Mutating a nanobody against the KEOPS complex Pcc1-like subunit

The target is the KEOPS complex Pcc1-like subunit from Halobacteriales: MSPDGHGDADADAGVAAPADRFPHETVLDLSCDDPEAAALVATSLRQDVSRIDGGRSTAAVAREGTTVQVTIRAADLTALRAGLNTWTSLVDVADRTRRAALD

The starting nanobody, numbered sequentially along the chain: QVQLVESGGGLVQAGGSLRLSCAASGFTSSINNMGWYRQAPGKEREFVAAIGTSSNIKYYADSVKGRFTISRDNAKNTVYLQMNSLKPEDTAVYYCAVRLGGVFMLSDDVDYWGQGTQVTVSS

Structure prediction before any mutation:
């Protein structure tokens, strides 16, 4: 447990603020057809955060209207690229699965 | 022979807007990751924004989030960067970039570069 656990997510993470440990950031945007589609995708992706988050990168999922945003932070650019690969794949699968279900 | 042709650069006052275009030709596939990097004098080339093979998946550097918007016309293999609320620190040569097999973040990830187009933001 880090010396200061204040302000953490509901997980038992005791690490320093993400910006201190993970100074590199990118925002991944998925545009959906409607707000309900975006909400479903965001819900699915949030479960992936709680299962795979940690190590040299972290991610947060938000939704604004029809857009799902995944904010990825990492310790260095190599880790940021690796995190981006992971989350781009997860977003692509979630979007394709939703589209196939509508067919 | 792969070509990437940028256009739309220029001089603009702070707070202004510019729209960059990059037309890609000579690729054997019309599906590639496309995007933009920039390089200010004396600095390393840095990632700005990219759009994946699906036009609905995009990613941005933190410094441009909310101000720049990337888009793509797949029929023309052309990527656009709408730059709003420009600041003097956005002054740089902007390079179109393509990666055939994946996302990019490091300059070494890029398979093909454009020639660059100058953007100058005066205060």

All structures and binding outcomes here are computed predictions, not measurements.

1. In the presence of I57L+R99K+D109L, predicted binding appears greatly diminished. The variant cannot be placed reliably on the target. In the starting design, CDR2 residue I57 rests against target L28, T88, V91 and D92, while in CDR3, R99 lies near the like-charged target R81 and D109 forms a salt bridge with it. Leucine cannot make that bridge, a plausible cost, although the mutations cannot be judged separately.

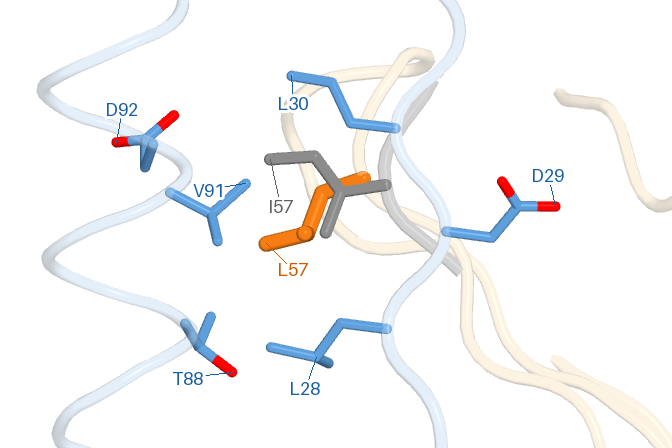
I57L beside target L28, T88, V91 and D92, with the old side chain gray, the new one orange and target residues blue. In every panel, a dashed line is a polar contact in that particular model; some don't hold up in repeat predictions, and the text doesn't count them.

2. Think of G52I+F104L+M105Y as a predicted upgrade to binding. In CDR2, I52 reaches target T88, where glycine had no steady contact. In CDR3, L104 gives up phenylalanine's faint touch on target L84, and position 105 moves from target T26, L80 and R81 to L80 and L84. The added nonpolar packing may outweigh the loss of framework Y60's hydrogen bonds to target T26 and V27 and of D62's contact with target E25. All three mutations carry forward in the running best.

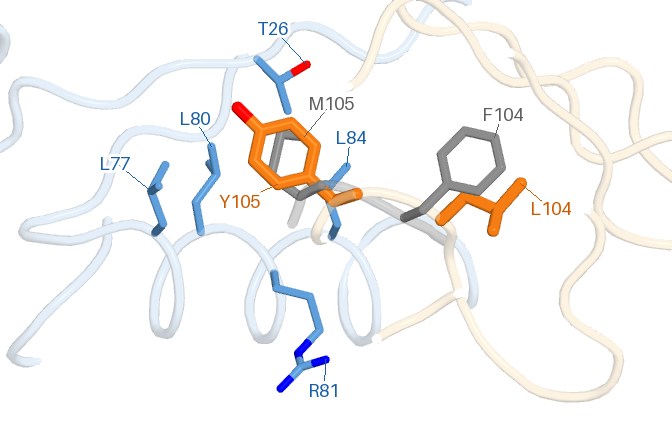
M105Y and F104L with target T26, L77, L80, R81 and L84.

3. Y105F is predicted to bind about as well as the running best, which keeps its tyrosine. Phenylalanine retains the contacts with target L80 and L84 and adds L77 and R81, all on one helix. The ring therefore seems to do the work here, with little need for the hydroxyl.

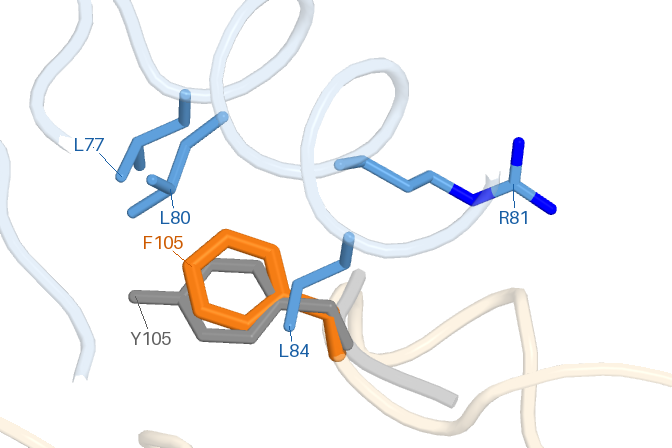
Y105F with target L77, L80, R81 and L84.

4. With V103G+L106P+D109E in CDR3, modelled binding appears much weaker, and the variant is dropped. No dependable complex emerges. Previously V103 lay against target L84 and N85, L106 against L77 and R81, and D109 paired with R81. Glutamate keeps the charge but lengthens its reach, while glycine and proline alter backbone freedom, so the loop may no longer fit the helix.

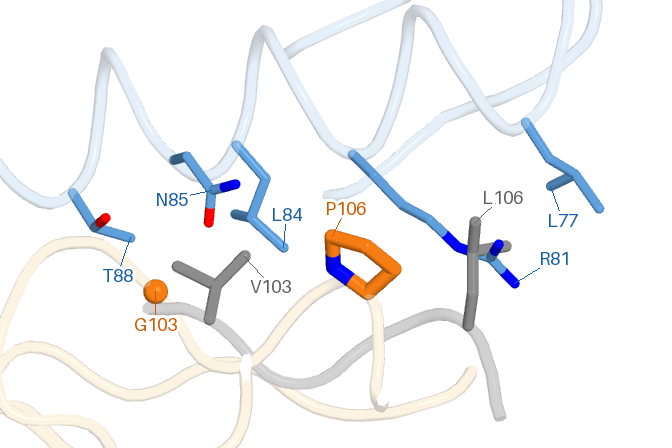
V103G and L106P with target L77, R81, L84, N85 and T88.

5. Y59S+Y105K+D109L amounts to a large downgrade in predicted binding and is set aside. Its position on the target is uncertain. It removes the CDR2 ring that covered target L28 and L84, the CDR3 ring on L80 and L84, and the salt bridge to R81. Putting a lysine among leucines and near an arginine could compound those losses.

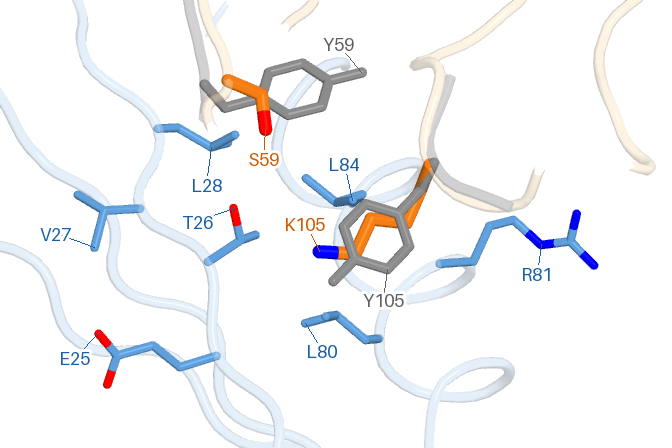
Y105K and Y59S laid onto the earlier design's pose, with target L28, L80, R81 and L84.

6. L106Y comes out on a par with the running best in predicted binding, so leucine stays. Both side chains contact target L77 and R81, and tyrosine adds a hydrogen bond to the L77 backbone. There is evidently room for a ring, but the new bond may only repay the cost of taking its partners away from water.

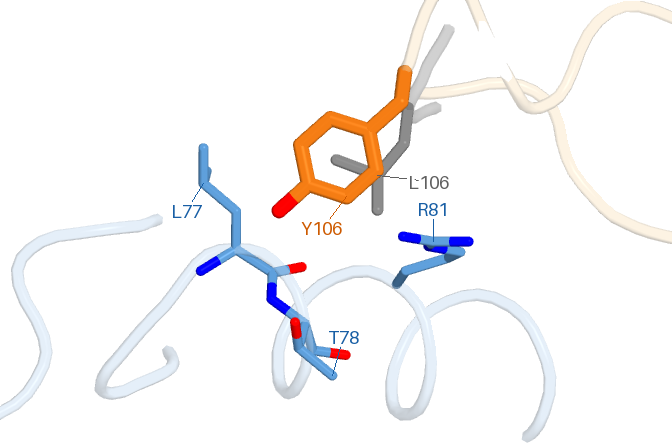
L106Y with target L77, T78 and R81.

7. In the presence of S55Q+I57R+Y59E, computed binding falls sharply, and these CDR2 mutations are discarded. The model finds no convincing arrangement for the pair. S55 only grazed target L30 and D92, but I57 sat against L28, T88 and V91, and Y59 against L28 and L84. That surface is largely nonpolar and probably offers little compensation for burying charges.

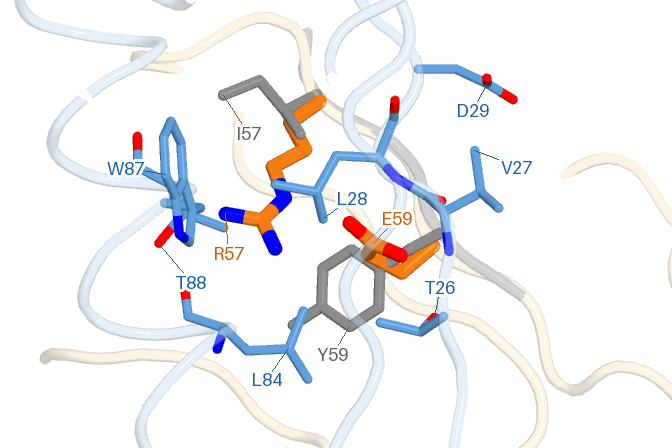
I57R and Y59E laid onto the earlier design's pose, with target L28, L84 and T88.

8. Think of Y59F+L106P as a predicted downgrade, and it is not kept. F59 still meets target L28 and L84 and adds T26, while P106 keeps L77 and R81 and adds L80. Elsewhere, binder V103 loses target N85 and D109 loses its packing against R81. Proline may be bending CDR3 at its neighbors' expense, though the missing hydroxyl at 59 could also matter.

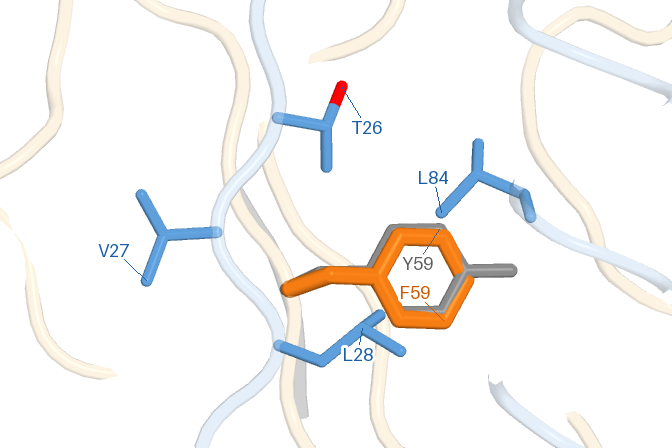
Y59F with target T26, V27, L28 and L84.

9. K58A+Y105S is expected to bind more loosely than the running best, which stands. CDR2 position 58 keeps its hydrogen bond to the target strand at D29, as it can with alanine because the bond joins two backbones. S105 merely brushes target R81 and L84, where tyrosine covered L80 and L84. The lost ring is the more visible explanation, but it is not tested alone.

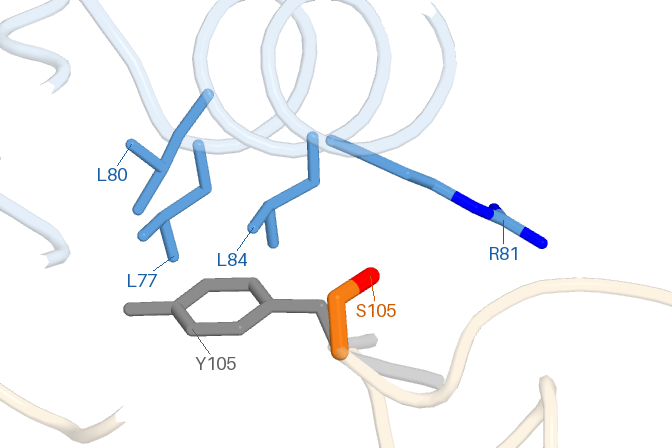
Y105S with target L77, L80, R81 and L84.

10. With V103F, predicted binding appears diminished, so valine remains. The side chain shifts from target L84 and N85 to N85 and T88, and binder I57 loses its contact with target L28. The ring seems too bulky for valine's place against L84 and may disturb the fit of CDR2 as well.

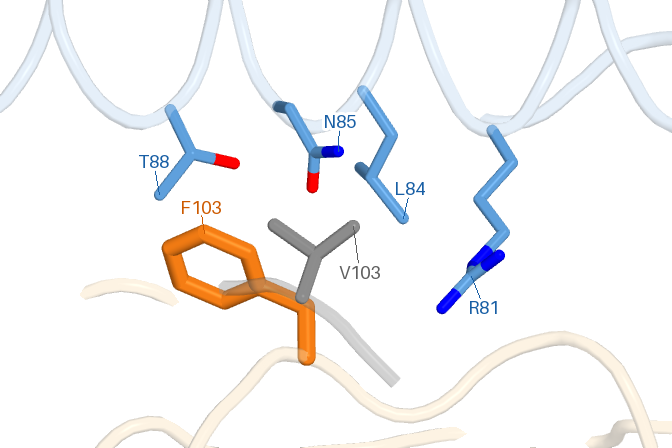
V103F with target R81, L84, N85 and T88.

11. I57V+G101S counts as an upgrade in modelled binding and becomes the running best. Valine keeps target L28 and V91 but exchanges T88 for L30, on the strand. CDR3 position 101 has no lasting target contact as either glycine or serine. The shorter side chain at 57 may seat better, or serine may steady its loop; the variant cannot distinguish these.

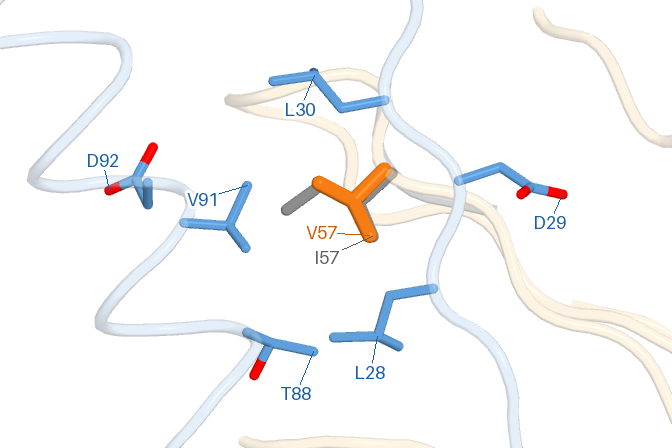
I57V with target L28, L30, T88 and V91.

12. N33A is predicted to bind more tightly than the running best and carries forward. This CDR1 position makes no consistent contact with the target before or after, so the contacts do not explain the gain. An indirect effect on the binder's loops is possible.

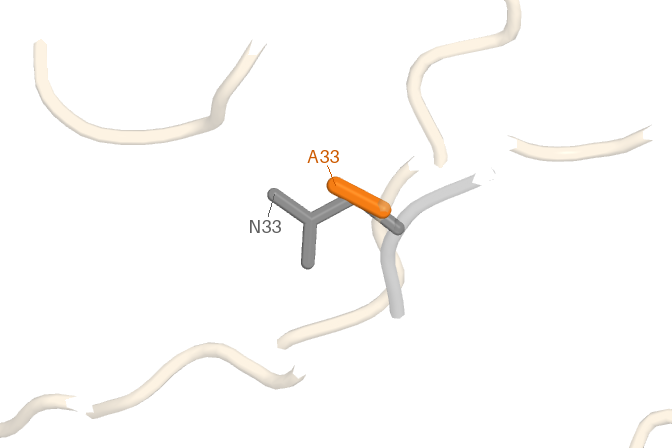
N33A, with no target residue close enough to be drawn.

13. In the presence of S55Y, modelled binding appears far weaker, and serine is retained. Serine only skimmed target L30, D92 and D95, whereas tyrosine presses against both aspartates and hydrogen-bonds to D92. However, binder S54 loses its own hydrogen bond to D92, and Y59 loses a contact it has by now with target T26. The large ring probably displaces CDR2, costing more than its new contacts return.

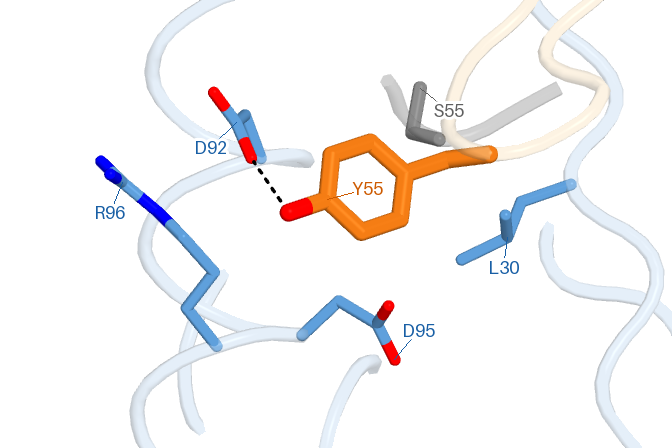
S55Y with target L30, D92, D95 and R96.

14. Think of K58N+Y105M as a steep predicted downgrade, also rejected. No trustworthy binding geometry is found. K58 supplied the backbone bond to target D29, and Y105 at this stage spans target L77, L80, R81 and L84. Methionine may fill that site less well than a ring, but the starting design did dock with it, so N58 or the intervening mutations may share responsibility.

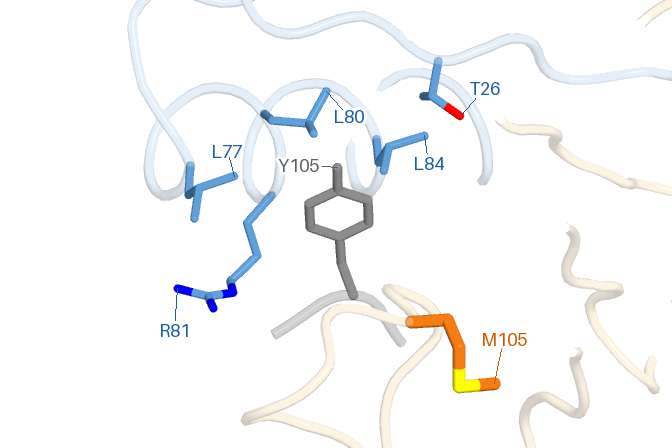
Y105M with target T26, L77, L80, R81 and L84.

15. Y59M+Y105F is expected to bind far more loosely than the running best and is not adopted. F105 keeps tyrosine's contacts, while M59 holds target L28 and L84 but loses T26. Binder V103 also leaves L84, and a new salt bridge from binder D108 to target R81 does not rescue the variant. Since Y105F alone was neutral in an earlier background, suspicion falls on replacing the rigid ring at 59 with a flexible chain.

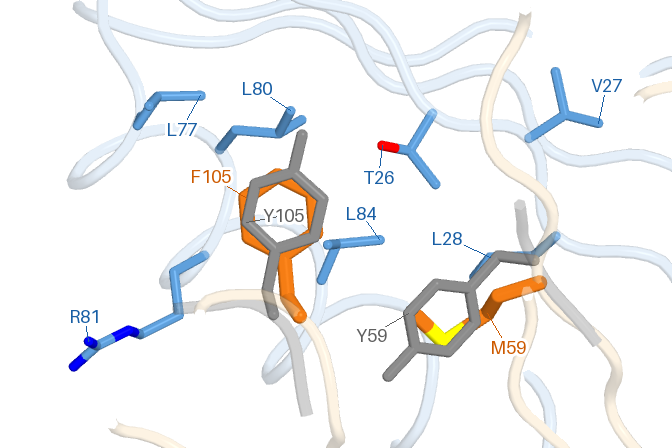
Y105F and Y59M with target T26, L28, L77, L80, R81 and L84.

16. With V57I+V103G+Y105L, computed binding drops greatly, leaving the running best in place. I57 trades target L30 for D92. G103 only grazes N85, where valine now reaches R81, L84, N85 and T88, and L105 makes no steady contact. Binder S54 and Y59 lose target D92 and T26 respectively, and R99 moves away from R81. New contacts from binder L104 to target L84 and K65 to V27 apparently cannot make up for so much lost CDR3 packing.

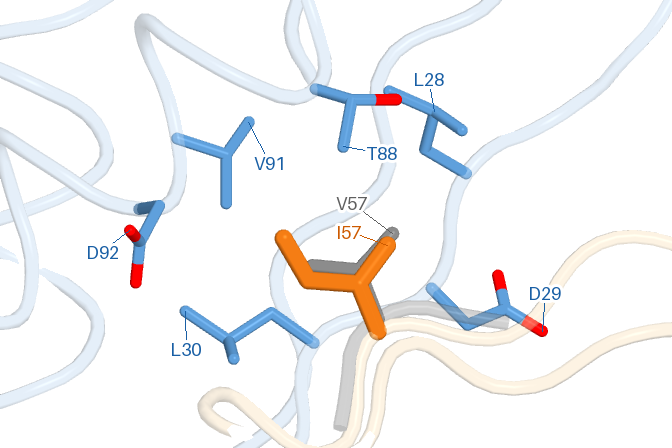
V57I with target L28, L30, V91 and D92.

17. V103D+L106F is a major downgrade in predicted binding and is discarded. The complex cannot be modelled with confidence. V103 lay along target R81, L84, N85 and T88, and L106 against R81. Because a ring at 106 was tolerated earlier, the likelier problem is aspartate's charge beside target L84, even with an arginine nearby.

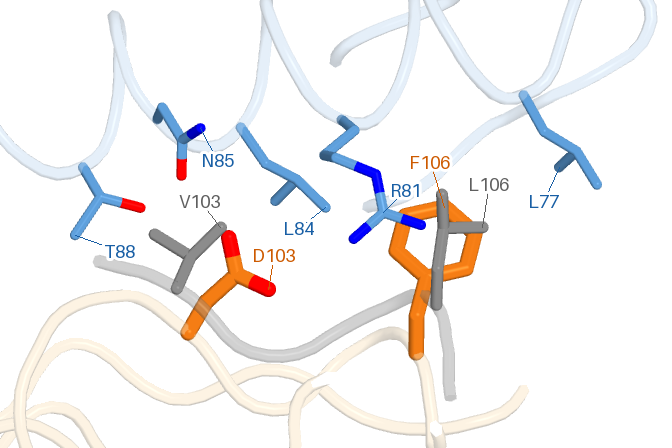
V103D and L106F with target L77, R81, L84, N85 and T88.

The best design overall is the one from variant 12, carrying N33A+G52I+I57V+G101S+F104L+M105Y. It has a confidently modelled interface and is predicted to bind far better than the start.

Its sequence is: QVQLVESGGGLVQAGGSLRLSCAASGFTSSINAMGWYRQAPGKEREFVAAIITSSNVKYYADSVKGRFTISRDNAKNTVYLQMNSLKPEDTAVYYCAVRLSGVLYLSDDVDYWGQGTQVTVSS

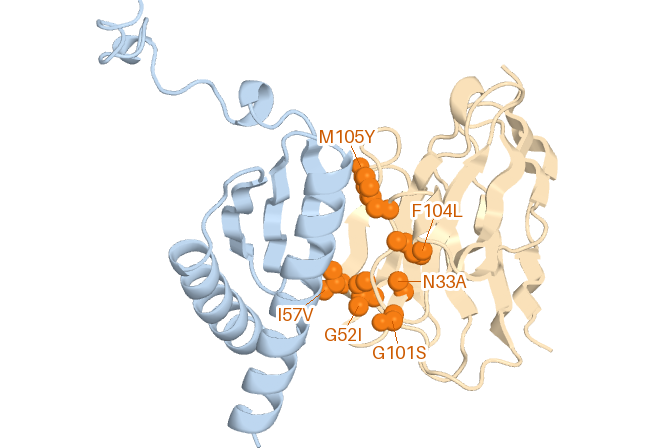
The whole final complex, with the target pale blue, the binder pale orange and side chains that differ from the start as orange spheres.

For this target, the predictions favor a binder that covers the largely nonpolar surface where the strand bearing L28 and L30 meets the helix bearing L80, L84, T88 and V91. In CDR3, that means an aromatic ring at 105, with tyrosine and phenylalanine comparable, and a compact nonpolar residue such as valine at 103. Position 106 accepts leucine or tyrosine. In CDR2, the favored combination is tyrosine at 59 over target L28 and L84, a branched aliphatic residue at 57, and isoleucine at 52 against target T88. Alanine at 33 also helps in the models, without touching the target.

The polar contacts to preserve are binder K58's backbone bond to target D29, S54's hydrogen bond to D92, and the salt bridges from binder D109 to target R81 and from K65 to E25. None is tested in isolation, and like charges persist nearby, with binder R99 close to target R81 and D62 close to E25.

The predictions argue against bulky rings at 55 and 103. Less directly, since these mutations came in combinations, they disfavor charges at 57, 59, 103 or 105, loss of the ring at 59 or 105, glycine at 103, proline at 106 and replacement of D109. An added hydrogen bond or salt bridge is no assurance of better predicted binding, especially when neighboring residues lose their contacts.